Side-chain swaps in a nanobody against a bacterial transposon-transfer assisting protein

This site on a bacterial transposon-transfer assisting protein mixes hydrophobic side chains with acidic groups and exposed loop backbone. A binder must cover the greasy surface without stranding polar groups away from water and hydrogen-bond partners. All structures and binding outcomes described here are computed, and none comes from an experiment.

Target sequence: MNTFTNDEINLMCIYTTGTKDGLTDALTAMREYLEPEETELRDLTDSVLEKLEALSDEDFAKLELFPDFDE

Starting nanobody: QVQLQESGGGLVQAGGSLRLSCAASGYASSIDWMGWYRQAPGKEREFVAAINRLGNTNYADSVKGRFTISRDNAKNTVYLQMNSLKPEDTAVYYCAAITYINLRRQAYWGQGTQVTVSS

The predicted pose of the binder on its target:
């Protein structure tokens, strides 16, 4: 079972395109434009990318990466 | 702060169509997700559709194939095209938006627009 932190879930919600590969591509592209001092966001992004690589497409689909506007 | 203003509601016969709009102002360029919820009298508010700034959409099962959400990022506006309307679609429709400034989720709600579908 792969566990994402709240910050990781929020980052994924921002960049999701609906598939694991699409999210991976979007995060990778964003990472390329980070300023050198944005080390925390870079580290968070790298953590998500590593966890996504280990996650099956089936388990990815279970994440429900759209926000609940009520919460 | 983000302010949301809905428009396009009204009275329509079953089988008809309406298009809702929601314009965002204030810090609207920071909006990551926009969407629509609805609330019928005596019922809980329910999710209808949402779209993020990359165009990824999600729909409630009850509206799939009949409703289409779209977004104009330059105008900070979301649209809901509602086709093949049924009396059970009658509700107040609320625009909603989510920002993730500093990865902190904040939700904003409009005042609602009435949609009434007569049989």

Numbering is sequential along each chain rather than by an antibody scheme, and residues belong to the binder unless marked as the target's. At the start, Trp33, Tyr37, Ala50, Ala96, Ile98 and Trp109 surround target Phe69. CDR2 meets target residues 15 to 17, while CDR3 lies against the helix bearing target Asn10 and Ile14.

The first mutant combines Leu54→Met and Asn56→Tyr in CDR2, where the old residues touch target Tyr15 and Thr17, respectively. When introduced into this binder, the pair is predicted to improve binding, and it is carried forward. Met54 spans target Tyr15, Thr16 and Thr17, Tyr56 covers target Thr16, Thr17 and Gly18, and Asn52 gains a hydrogen bond to the backbone of target Cys13. Broader coverage of the loop probably helps, though neither swap is isolated.

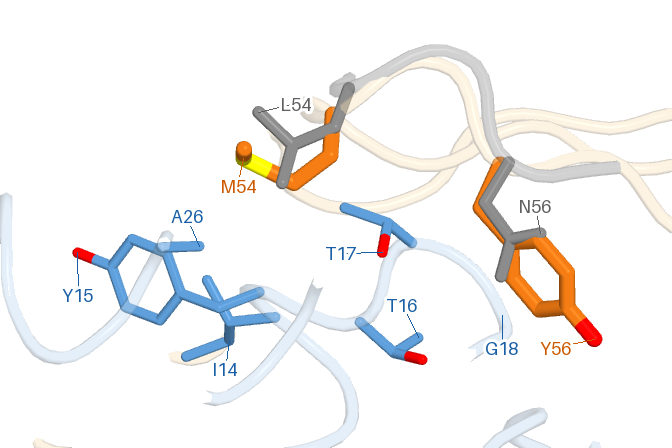
Leu54→Met and Asn56→Tyr near target Tyr15 to Gly18, with old side chains gray, new ones orange and target residues blue. Each close-up shows one of several predicted models, with close polar atoms joined by dashes; a bond that most other predictions lack is treated as absent in the text.

The next mutant carries Trp33→Leu, Asn52→Phe and Ile98→Leu. Trp33 and Asn52 hydrogen-bond to the target backbone at Cys13, and Asn52 also at Thr16. Trp33 rests on target Phe66, Pro67 and Phe69, and Ile98 on target Phe69. Predicted affinity is severely compromised relative to the best design so far, and the swaps are dropped. No reliable bound structure emerges, so blaming the removal of hydrogen-bonding groups is only an inference.

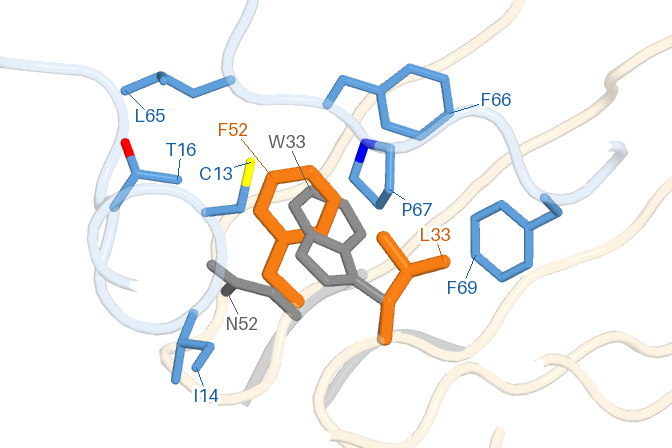
Trp33→Leu and Asn52→Phe, laid onto the earlier pose near target Cys13, Thr16 and Phe66.

Met54→Val changes the contact with target Tyr15 to Thr17, and Ala97→Leu changes a CDR3 residue that grazes target Phe69. Together they give a much lower modelled affinity and are not kept. Val54 reaches only target Tyr15, Leu97 finds no lasting partner, and Tyr100, Leu103 and Trp109 lose contacts. Shorter reach and a disturbed CDR3 may both contribute.

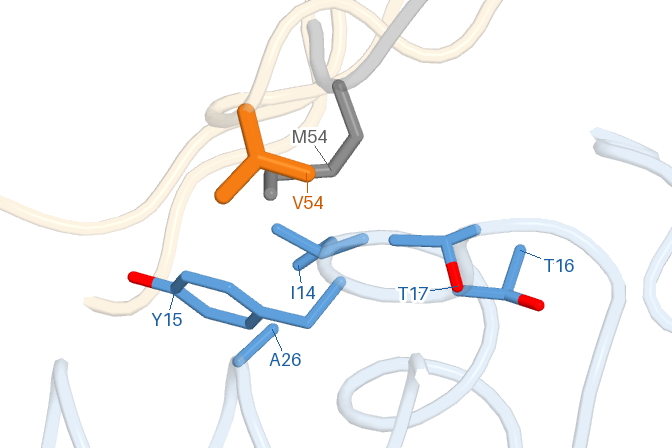
Met54→Val beside target Tyr15, Thr16 and Thr17.

Arg53→Met, Ile98→Ala and Tyr100→Ile come together. Arg53 touches target Ile14, Ile98 target Phe69, and Tyr100 target Asn10, Cys13 and Ile14. This mutant shows far poorer predicted binding and is set aside. Met53 adds target Tyr15 and Ala98 still meets target Phe69, but Ile100 loses target Cys13 and neighboring contacts rearrange. The smaller CDR3 side chains may fill the interface less well.

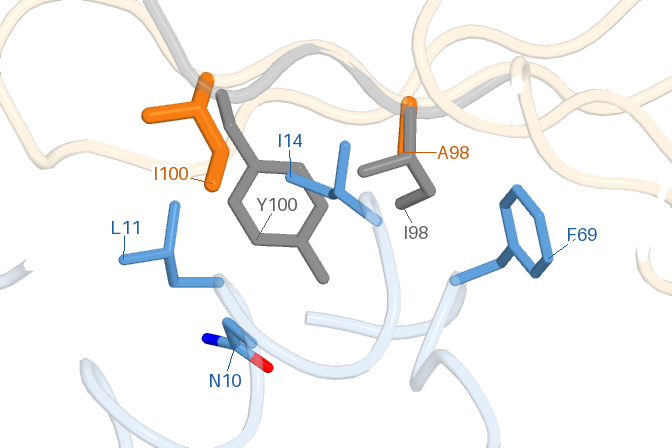
Tyr100→Ile and Ile98→Ala near target Asn10, Ile14 and Phe69, with the old binder laid onto the new pose.

Gly35→Phe in CDR1 and Ala107→Trp in CDR3 enlarge two residues that only brush target Phe69. Under these swaps, computed affinity goes down, and neither is retained. Phe35 reaches target Phe66 and Trp107 reaches target Asp68 and Phe69. However, Trp33 and Ala50 lose target Phe69, and Arg45 loses its salt bridge to target Asp70, suggesting that the new rings displace existing partners.

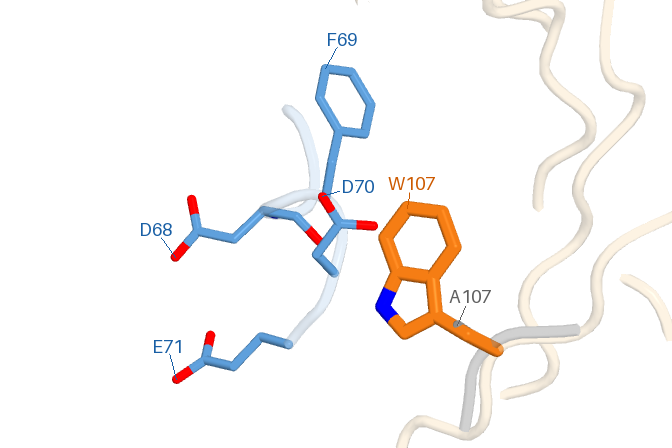
Ala107→Trp beside target Asp68 to Glu71.

Another mutant joins Tyr56→Pro, Ala97→Pro and Arg105→Gln. Tyr56 covers target Thr16 to Gly18, Ala97 skims target Phe69, and Arg105 hydrogen-bonds to the backbone of target Asp68 and Glu71. Predicted binding suffers greatly, so the best design so far stands. The complex cannot be placed with confidence, although two prolines could plausibly distort the binder's backbone.

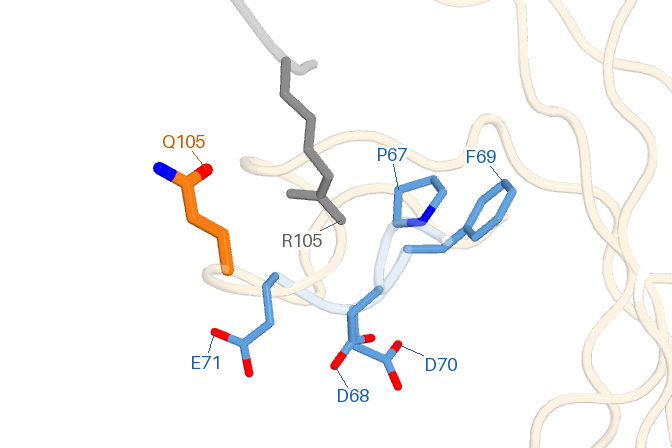
Arg105→Gln, laid onto the earlier pose near target Asp68 and Glu71.

Asn52→Thr and Arg105→Glu replace two residues that bond to the target backbone, the former at Cys13 and Thr16, the latter at Asp68 and Glu71. The pair is predicted to impair binding severely and is discarded. The bound geometry is uncertain, but threonine may not reproduce asparagine's bonds, and glutamate may be repelled by the target's acidic tail.

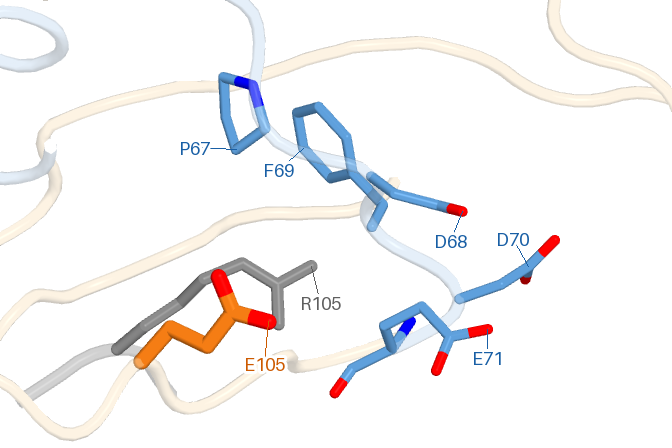
Arg105→Glu, laid onto the earlier pose near target Asp68, Asp70 and Glu71.

Gly35→Lys alters a marginal contact with target Phe69, while Tyr100→Met replaces the ring against target Asn10, Cys13 and Ile14. Expected affinity is heavily compromised, and both swaps are dropped. No dependable pose is available, but a charge buried near the target's phenylalanines and the loss of a flat ring are possible causes.

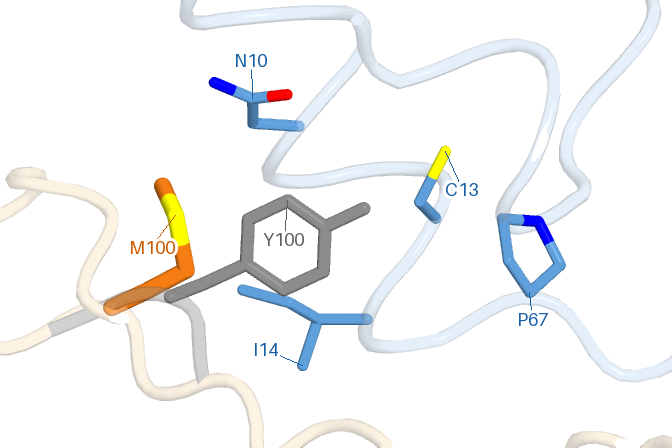
Tyr100→Met near target Asn10, Cys13 and Ile14.

Arg53→Ile and Ala96→Leu change residues touching target Ile14 and Phe69, respectively. Introduced into the binder, they give a lower predicted affinity and are not kept. Ile53 scarcely reaches target Ile14. Leu96 still meets target Phe69, now joined by Phe47, but the links from Arg45 to target Asp70, Tyr100 to target Cys13 and Arg105 to the target Glu71 backbone disappear. Extra bulk may shift the target's tail.

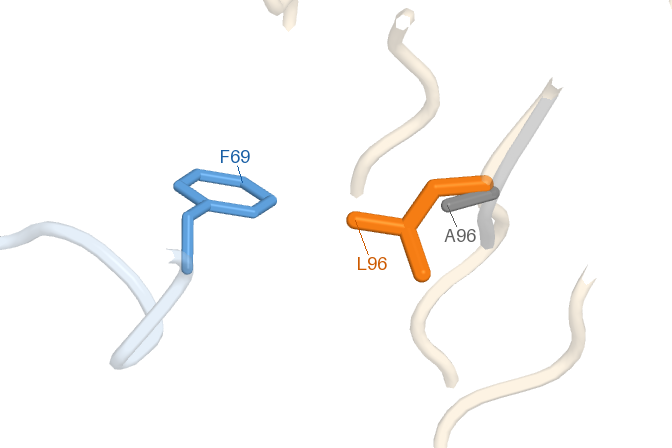
Ala96→Leu against target Phe69.

Asp32→Ser replaces a CDR1 residue lying against target Ile14, and Ala107→Ser one that grazes target Phe69. The mutant shows better predicted binding and becomes the best design so far. Ser32 only brushes target Cys13 and Ile14, while Ser107 hydrogen-bonds to the backbone of target Phe69. This bond, or removing a negative charge near an acidic target, may outweigh the lost bond from Arg105 to the target Glu71 backbone.

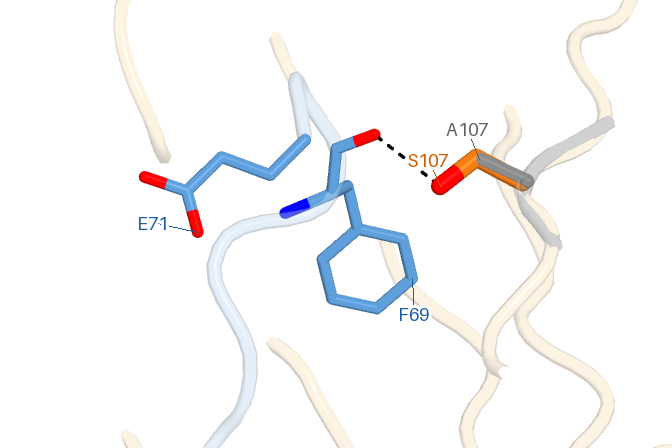
Ala107→Ser beside target Phe69 and Glu71.

Met34→Tyr, Arg104→Gln and Arg105→Pro follow. Met34 in CDR1 hardly meets target Phe69, Arg104 has no stable target partner, and Arg105 now forms a salt bridge with target Glu71. Under these swaps, modelled affinity goes up, and all three are carried forward. Tyr34 remains peripheral, Gln104 hydrogen-bonds to target Asp7, Pro105 skims target Asn10, and Tyr100 loses target Cys13. The new bond and a stiffer CDR3 may more than repay the lost salt bridge.

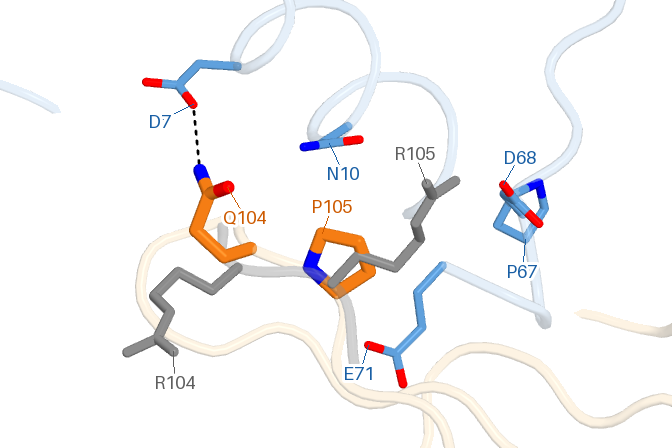
Arg105→Pro and Arg104→Gln near target Asp7, Asn10 and Glu71.

Tyr100→Phe removes a hydroxyl from the ring on target Asn10 and Ile14, and Ile101→Leu changes a neighbor with no persistent target contact. Predicted binding suffers, and the pair is dropped. Phe100 keeps both contacts and Leu101 gains none, so local packing does not explain the result. Gln104 loses its bond to target Asp7, perhaps through a shift in the loop.

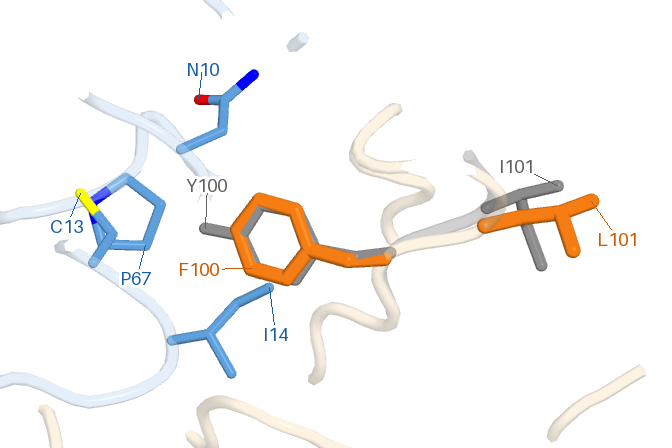
Tyr100→Phe and Ile101→Leu near target Asn10 and Ile14.

The next mutant combines Trp33→Leu, Met54→Thr and Asn58→Trp. Trp33 engages target Cys13, Phe66, Pro67 and Phe69, Met54 spans target Tyr15 to Thr17, and Asn58 touches target Phe66. The swaps have essentially no predicted effect on binding and are not adopted. Leu33 keeps only target Pro67 and Phe69, but Trp58 covers target Cys13, Thr16, Phe66 and Pro67. Trp58, Thr54 and Asn52 also gain bonds to the target backbone at Leu65, Thr16 and Ile14, respectively. These gains may offset the missing Trp33 ring.

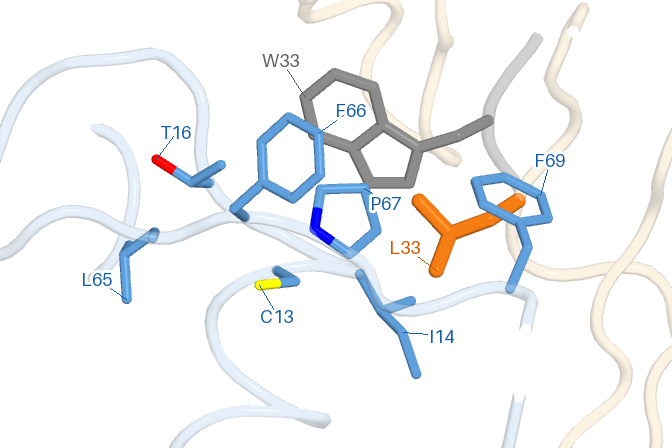
Trp33→Leu near target Cys13, Phe66, Pro67 and Phe69.

Trp33→Thr replaces the same ring, this time with Leu103→Lys. Leu103 lies against target Asp7 and Leu11 and bonds through its backbone to target Asn10. Computed affinity is greatly compromised, and the mutant is set aside. Thr33 retains only target Pro67 and Phe69, Lys103 touches target Leu44 instead of its former partners, and Gln104 loses target Asp7. Two parts of the interface probably weaken at once.

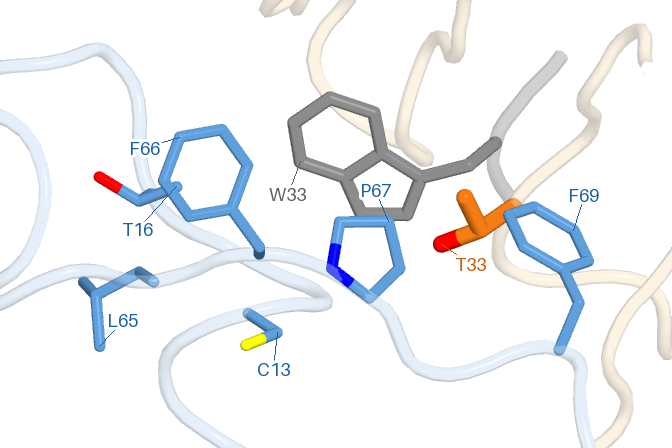
Trp33→Thr near target Cys13, Phe66, Pro67 and Phe69.

Ser32→Asp, Met54→Leu and Ser107→Ala restore starting residues. Ser32 grazes target Ile14, Met54 spans target Tyr15 to Thr17, and Ser107 bonds to the target Phe69 backbone. The reversions give a lower predicted affinity and are not kept. Asp32 remains marginal, Leu54 misses target Thr16, and Ala107 lacks the bonding hydroxyl. Either loss, or the restored charge, could be responsible.

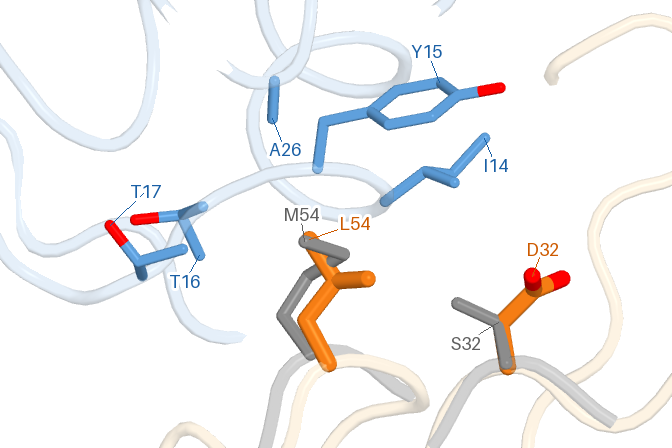
Met54→Leu and Ser32→Asp near target Ile14 to Thr17.

Tyr34→Val changes a residue at the edge of target Phe69, and Tyr56→Trp enlarges the ring over target Thr16 to Gly18. This mutant shows poorer modelled binding and is dropped. Both positions keep the same partners, so the contacts offer no explanation.

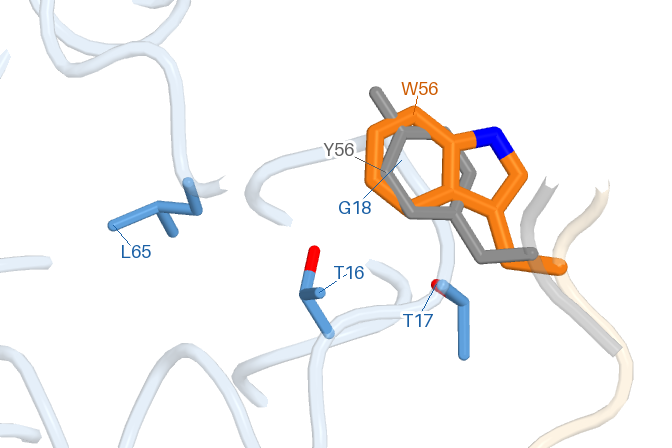
Tyr56→Trp over target Thr16, Thr17 and Gly18.

The best design overall carries Asp32→Ser, Met34→Tyr, Leu54→Met, Asn56→Tyr, Arg104→Gln, Arg105→Pro and Ala107→Ser. It is predicted to bind far better than the start, with a confidently modelled interface.

Final nanobody: QVQLQESGGGLVQAGGSLRLSCAASGYASSISWYGWYRQAPGKEREFVAAINRMGYTNYADSVKGRFTISRDNAKNTVYLQMNSLKPEDTAVYYCAAITYINLQPQSYWGQGTQVTVSS

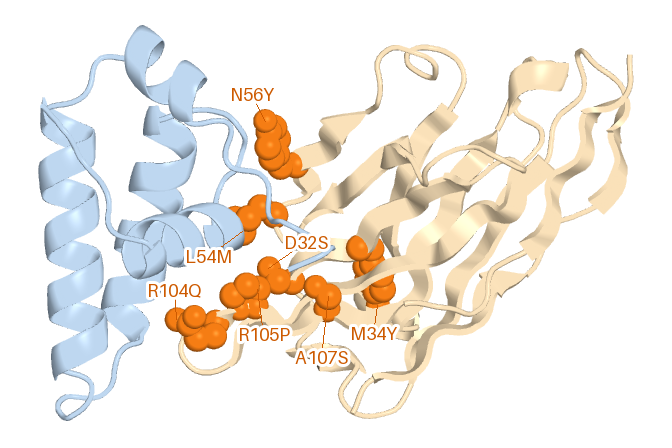
The whole final complex, with the target pale blue, the binder pale orange and side chains that differ from the start as orange spheres.

The predictions favor a close-fitting hydrophobic pocket for target Phe69, built from Trp33, Tyr37, Ile98 and Trp109 with small residues at 35, 50 and 96. Around it they favor hydrogen bonds to the target backbone from Trp33, Asn52 and Ser107, with Gln104 meeting target Asp7 and Arg45 pairing with target Asp70. A long, flexible Met54 and an aromatic Tyr56 suit the loop around target Thr16, while Tyr100 and the nonpolar Leu103 suit the helix.

Because every mutant combines swaps, warnings about single positions are tentative. The predictions disfavor crowding the pocket, replacing Asn52 or Tyr100, putting lysine at 35 or 103, and shrinking Trp33 without compensating contacts nearby.